Side-chain substitutions in a minibinder against mycobacterial MAS

The target is drawn from the multifunctional, membrane-associated mycocerosic acid synthase (MAS) of Mycobacterium.

Target sequence: MILRRTIDADRSFIEYGLDSLGMLEMRTHVETETGIRLTPKVIATNNTARALAQYLADTLAEEQAAAPAAS

Starting binder sequence: MSSKSAKKLSPKEILKIALDFLDSSIKKIDKDPSKETAKEIDKEFEKLLKKVDNEDNKKILKAIGAILAFIIFAAIANS

The two are predicted to dock like this:
């Protein structure tokens, strides 16, 4: 009875009820927002909201650090 | 004073804030999968976006917001 899933961001997208079409639409939307390509491998490796968010933030941070000439 | 300093967050700090928001929002929608709860979450997200003045940090928040939107949609559809 006690809440063993206190951090729902660690549930897989399928556990949230996203089907194949929903997963495709989410991937497309996130790619548009970030400019980061989300291959099936990336999605399979980062199949929770936390993991995918971490991947995107790490990728965006690396892109900004790799272009320090902007100042 | 503090609002100005808090807006110059590193990507790591912005990620922590975004993940905390994601987790809190999922808990809310999981307990009450309603359009009213989704609207409340959307208002909170917009306030969070306005606190961030760096476009790169906004991209991080927007990416997480997109993920959250689909999770909220799924939660409501499955209720």
């Amino acid at each position: 009875m006690i809440l063993r899933r206190t951090i729902d961001a660690d549930r897989s997208f399928i556990e949230y009820g996203l089907d194949s079409l929903g997963m495709l639409e989410m991937r497309t939307h996130v790619e548009t927002e970030t400019g980061i390509r989300l291959t099936p491998k990336v999605i399979a490796t980062n199949n929770t909201a936390r993991a995918l968010a971490q991947y995107l933030a790490d990728t965006l941070a690396e892109e900004q650090a790799a272009a320090p000439a902007a100042s | 004073m503090s609002s100005k300093s808090a807006k110059k967050l590193s990507p790591k700090e912005i990620l922590k804030i975004a993940l905390d928001f994601l987790d809190s929002s999922i808990k809310k929608i999981d307990k009450d999968p309603s359009k009213e709860t989704a609207k409340e979450i959307d208002k909170e997200f917009e306030k969070l976006l306005k606190k961030v003045d760096n476009e790169d940090n906004k991209k991080i928040l927007k990416a997480i917001g997109a993920i959250l939107a689909f999770i909220i949609f799924a939660a409501i559809a499955n209720s």

All structures and binding effects here are model predictions, and experiments might show something different.

The first candidate is D23R/I64L. Binder D23, in helix 1, grazes target D8 and A9, while I64, in helix 3, rests on target A53. Should both substitutions be made, recognition of the target is predicted to deteriorate. The model finds no reliable placement for this binder, so neither substitution can be singled out. The starting sequence remains the working design.

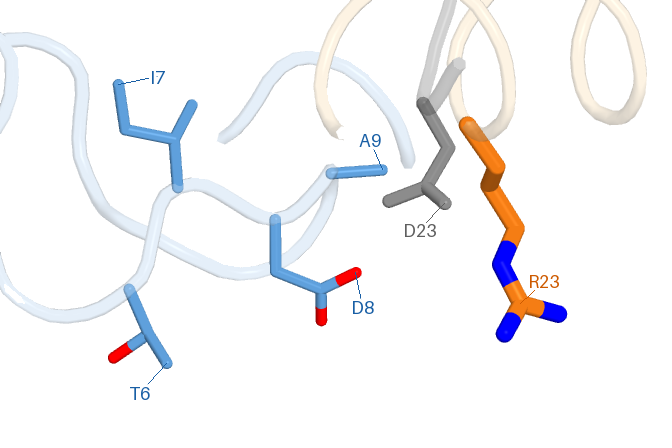
D23R near target I7, D8 and A9, with the old side chain gray, the new one orange and target residues blue. These views use one predicted model apiece and draw its polar contacts as dashes; the text follows the consensus of the predictions, so the two can differ.

D30A removes a helix 1 carboxylate that forms a salt bridge with target R5. Carrying it, the binder is expected to attach about as firmly as before. Alanine only brushes target I7, suggesting that the salt bridge contributes little. D30 stays.

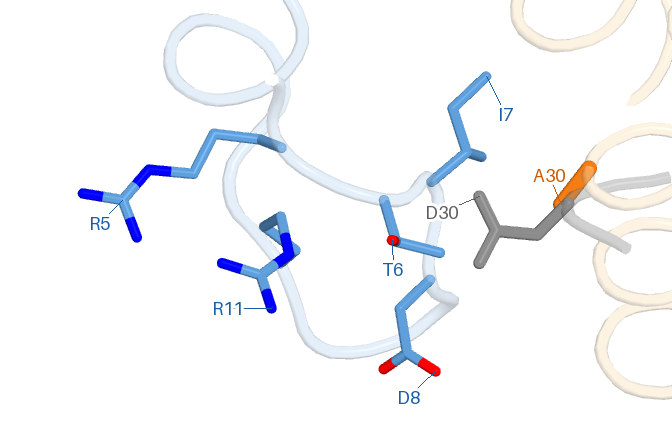
D30A beside target R5, T6 and I7.

In L19A/K62L, the original L19 of helix 1 lies against target R50, and K62 of helix 3 just reaches target E33. In the computational screen, the pair weakens binding and is dropped. A19 makes no lasting contact, and L62 still only skims E33. Lost packing or lost charge attraction could be responsible.

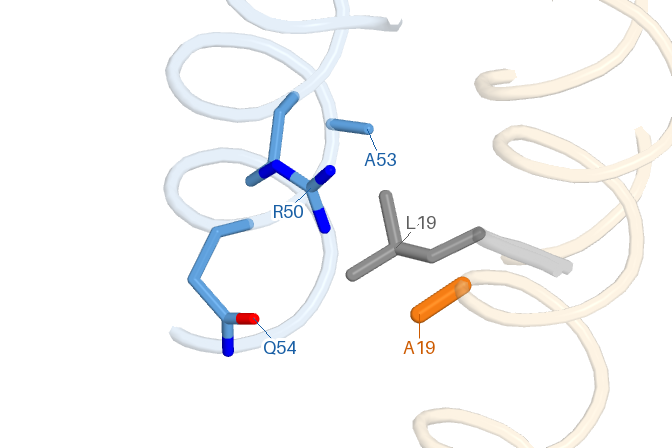
L19A opposite target R50, A53 and Q54.

D56Q alters a helix 3 residue that touches and hydrogen-bonds to target Q64. It leaves the binder about equally potent in the prediction. Glutamine contacts target L60 and Q64 and bonds to the L60 backbone, while binder P11 loses target A61. These changes may offset one another, and D56 is retained.

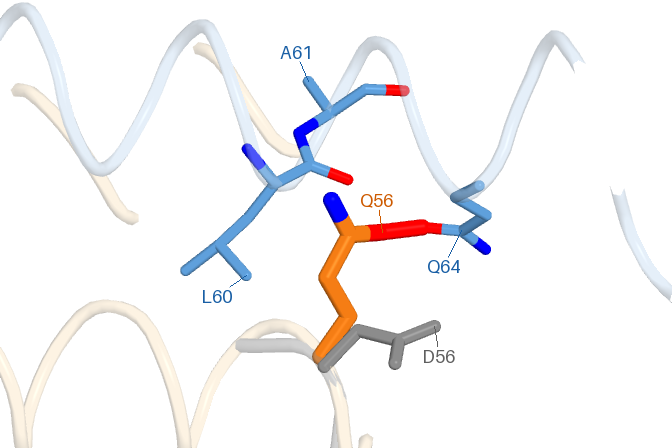
D56Q with target L60, A61 and Q64.

I60A shortens a helix 3 side chain lying against target A57 and L60. The variant's predicted affinity is essentially maintained. Alanine keeps only a faint contact with target L60. Binder F70 loses target L18, but binder A66 and I67 gain target V30 and L56, perhaps in compensation. The working design keeps I60.

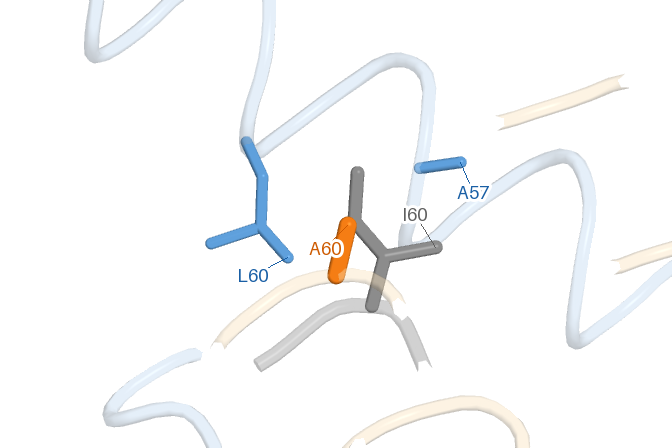
I60A facing target A57 and L60.

I26L changes the branching of a helix 1 residue that sits on target D8 and A9. Next to the working design, this variant is predicted to bind better. Leucine preserves those contacts and adds target I7. Branching farther from the backbone probably lets it fit this loop more closely. I26L enters the working design.

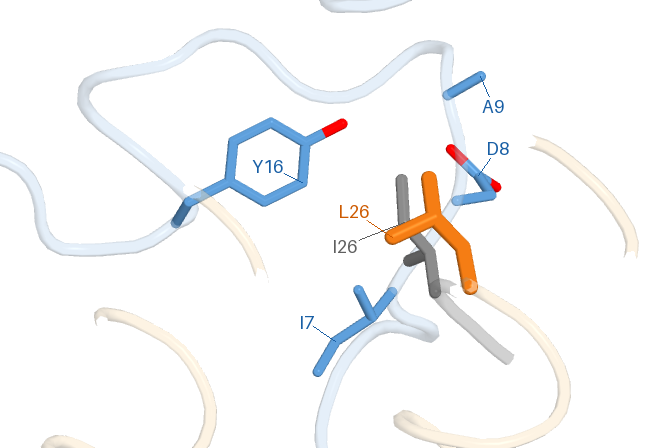
I26L against target I7, D8 and A9.

L19Q/I67A replaces binder L19, which contacts target R50, and helix 3 residue I67, which nestles among target F13, A49 and L52. Should both be made, modelled recognition deteriorates. Q19 hydrogen-bonds to the R50 backbone, but A67 scarcely reaches target M26 and L52. An underfilled hydrophobic pocket is a plausible cause, although L19Q may contribute. Neither is kept.

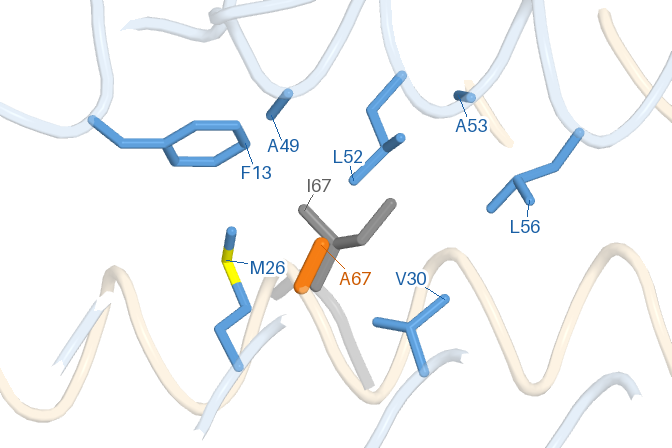
I67A among target F13, M26, A49 and L52.

K62R preserves the positive charge of the binder lysine that grazes target E33. Carrying it, the binder is computed to attach with much the same firmness. Arginine lies more fully against E33 but forms no salt bridge, which may explain the lack of benefit. K62 stays.

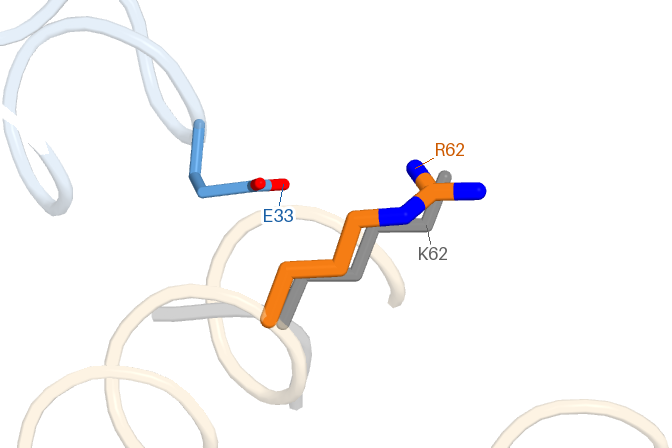
K62R beside target E33.

L26Y puts an aromatic ring where the binder's leucine meets target I7, D8 and A9. The screen predicts weaker binding. Tyrosine loses I7, binder L22 loses target A9 and A49, and binder D30 loses a hydrogen bond to the I7 backbone. Although binder A66 gains target H29, the ring seems too bulky for the loop, and L26 remains.

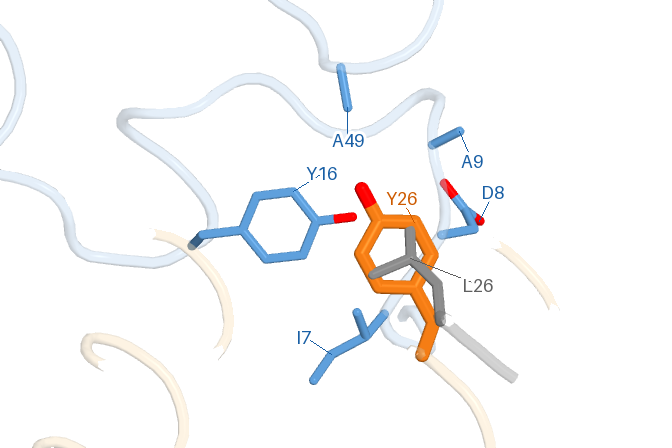
L26Y at target I7, D8 and A9.

I67M offers a flexible side chain in place of the binder isoleucine touching target F13, A49 and L52. The modelled binder is about as potent as the working design. Methionine holds these contacts and adds target M26 and A53. The pocket apparently accepts either sizeable nonpolar residue, and I67 is retained.

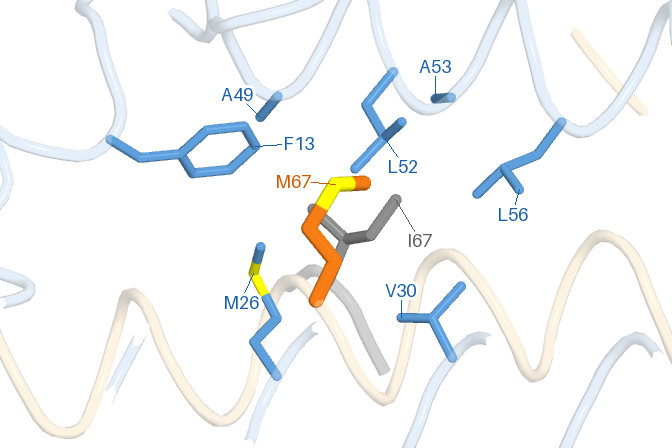
I67M surrounded by target F13, M26, A49, L52 and A53.

A66I enlarges a helix 3 residue that only brushes target H29 and V30. The variant's predicted affinity increases. Isoleucine settles against both and extends to target E33, probably burying surface that alanine leaves uncovered. A66I joins I26L in the working design.

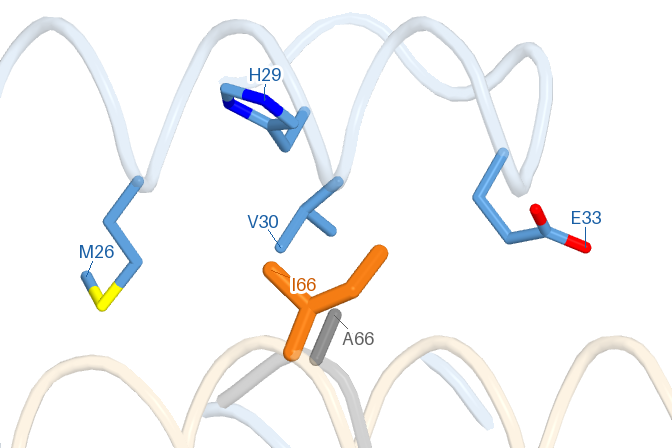
A66I facing target H29, V30 and E33.

D30Y/F70W changes both contacting helices. Binder D30 now forms a salt bridge and a backbone hydrogen bond with target R4, touches target T6 and I7, and bonds to the I7 backbone. F70, in helix 3, lies against target L18, E25, M26 and H29. Next to the working design, the variant is predicted to bind worse. Y30 merely grazes I7, whereas W70 keeps the old contacts, adds target G22 and hydrogen-bonds to H29. Lost loop contacts or added bulk may be the cause, though the earlier tolerance of D30A argues against charge loss alone. Both are discarded.

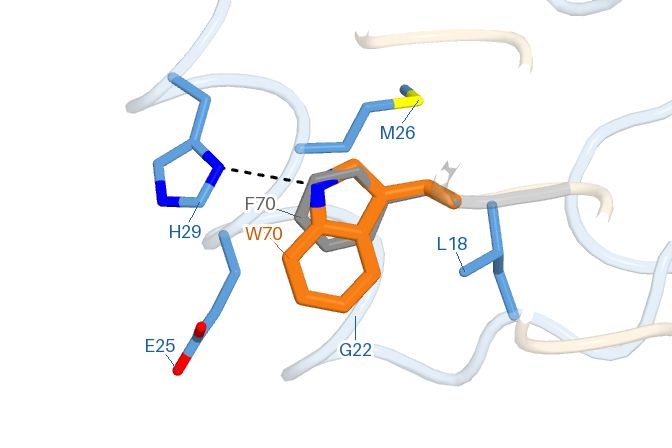
F70W with target L18, G22, E25, M26 and H29.

In L15K/I71V, the original L15 of helix 1 contacts target Q54 and A57, and I71 of helix 3 contacts target Y16. Should both be made, recognition is expected to improve. K15 keeps A57 and forms a salt bridge with target D58, while V71 touches target F13 as well as Y16. Binder L19 shifts from target R50 to A53 and Q54, and binder I29 gains target I7. Charge pairing and a snugger fit could each help, but their effects are not separated. Both are carried forward.

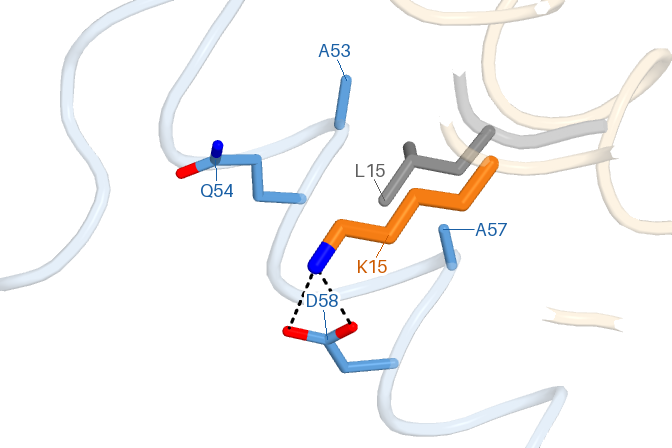
L15K near target Q54, A57 and D58.

L22Y replaces a helix 1 leucine lying against target A9 and A49. Carrying it, the binder is predicted to attach far less firmly. Tyrosine contacts A49 and target R50 but loses A9. Binder L26 also loses target D8, I29 loses target I7, and D30 loses its bond to the I7 backbone. The ring probably wedges helix 1 away from the loop, and L22 stays.

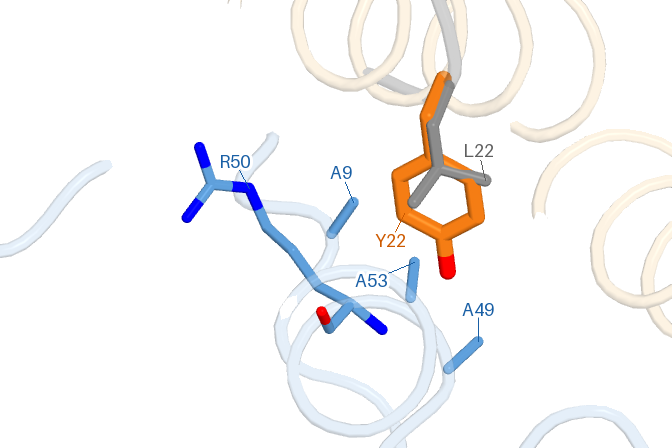
L22Y among target A9, A49 and R50.

L19I/F70Y alters binder L19, now on target A53 and Q54, and binder F70, on target L18, E25, M26 and H29. In the screen, computed binding is roughly unchanged. Both new residues keep those partners, and Y70 adds a hydrogen bond to H29, while binder I29 loses target I7. The new bond may only repay the cost of taking a hydroxyl out of water. Neither is adopted.

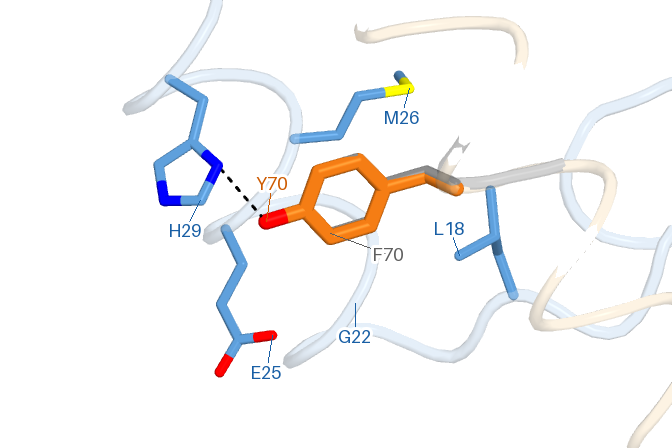
F70Y beside target L18, E25, M26 and H29.

D56A trims the binder aspartate that touches target Q64 and shares a backbone hydrogen bond with it. It leaves predicted potency about the same. Alanine still touches Q64, without the bond. Together with D56Q, this suggests that the position is permissive, and D56 is left in place.

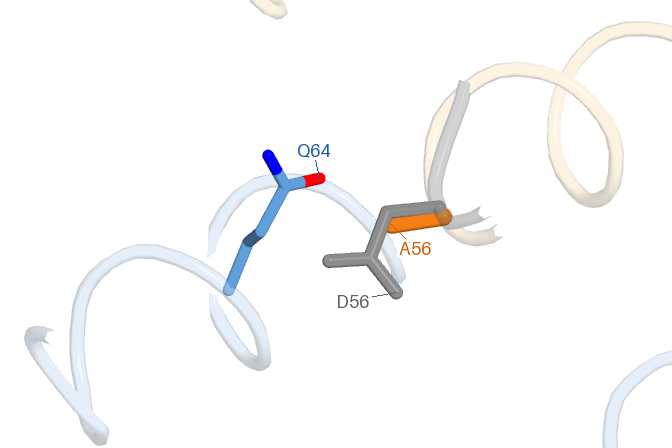
D56A next to target Q64.

The best design overall carries L15K/I26L/A66I/I71V. It is predicted to bind far better than the starting binder, with a confidently modelled interface.

Final binder sequence: MSSKSAKKLSPKEIKKIALDFLDSSLKKIDKDPSKETAKEIDKEFEKLLKKVDNEDNKKILKAIGIILAFVIFAAIANS

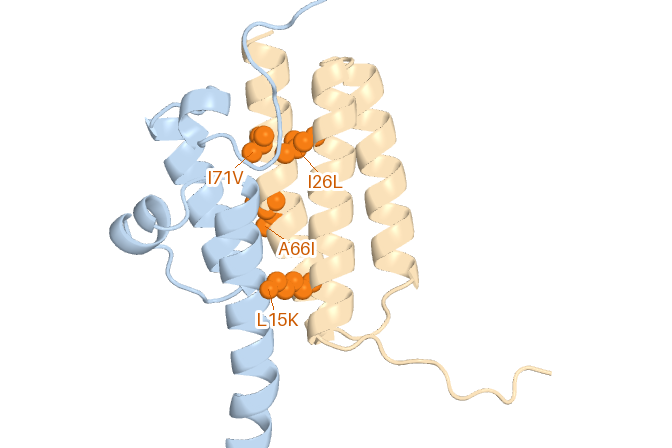
The final complex, with the target pale blue, the binder pale orange and the substituted side chains as orange spheres.

For this target, the predictions favor closely fitted nonpolar side chains on binder helices 1 and 3. Helix 1 does best with leucine at 22 and 26, against target A49 and the loop from I7 to A9. Tyrosine is best avoided at both, especially at 22. Leucine or isoleucine appears suitable at 19, where alanine and glutamine occur only in pairs with weaker predicted binding.

On helix 3, the predictions favor isoleucine over alanine at 66, covering target H29, V30 and E33, and isoleucine or methionine at 67, in the pocket around target F13 and L52. Phenylalanine or tyrosine appears to suit position 70, beside target M26 and H29. Lysine at 15, facing target D58, and valine at 71, facing target F13 and Y16, are favored as a pair. Binder positions 30, 56 and 60 each tolerate alanine, and extra contacts alone do not ensure a predicted gain. The combinations D23R/I64L, L19A/K62L, L19Q/I67A and D30Y/F70W are disfavored, although no single member can be blamed.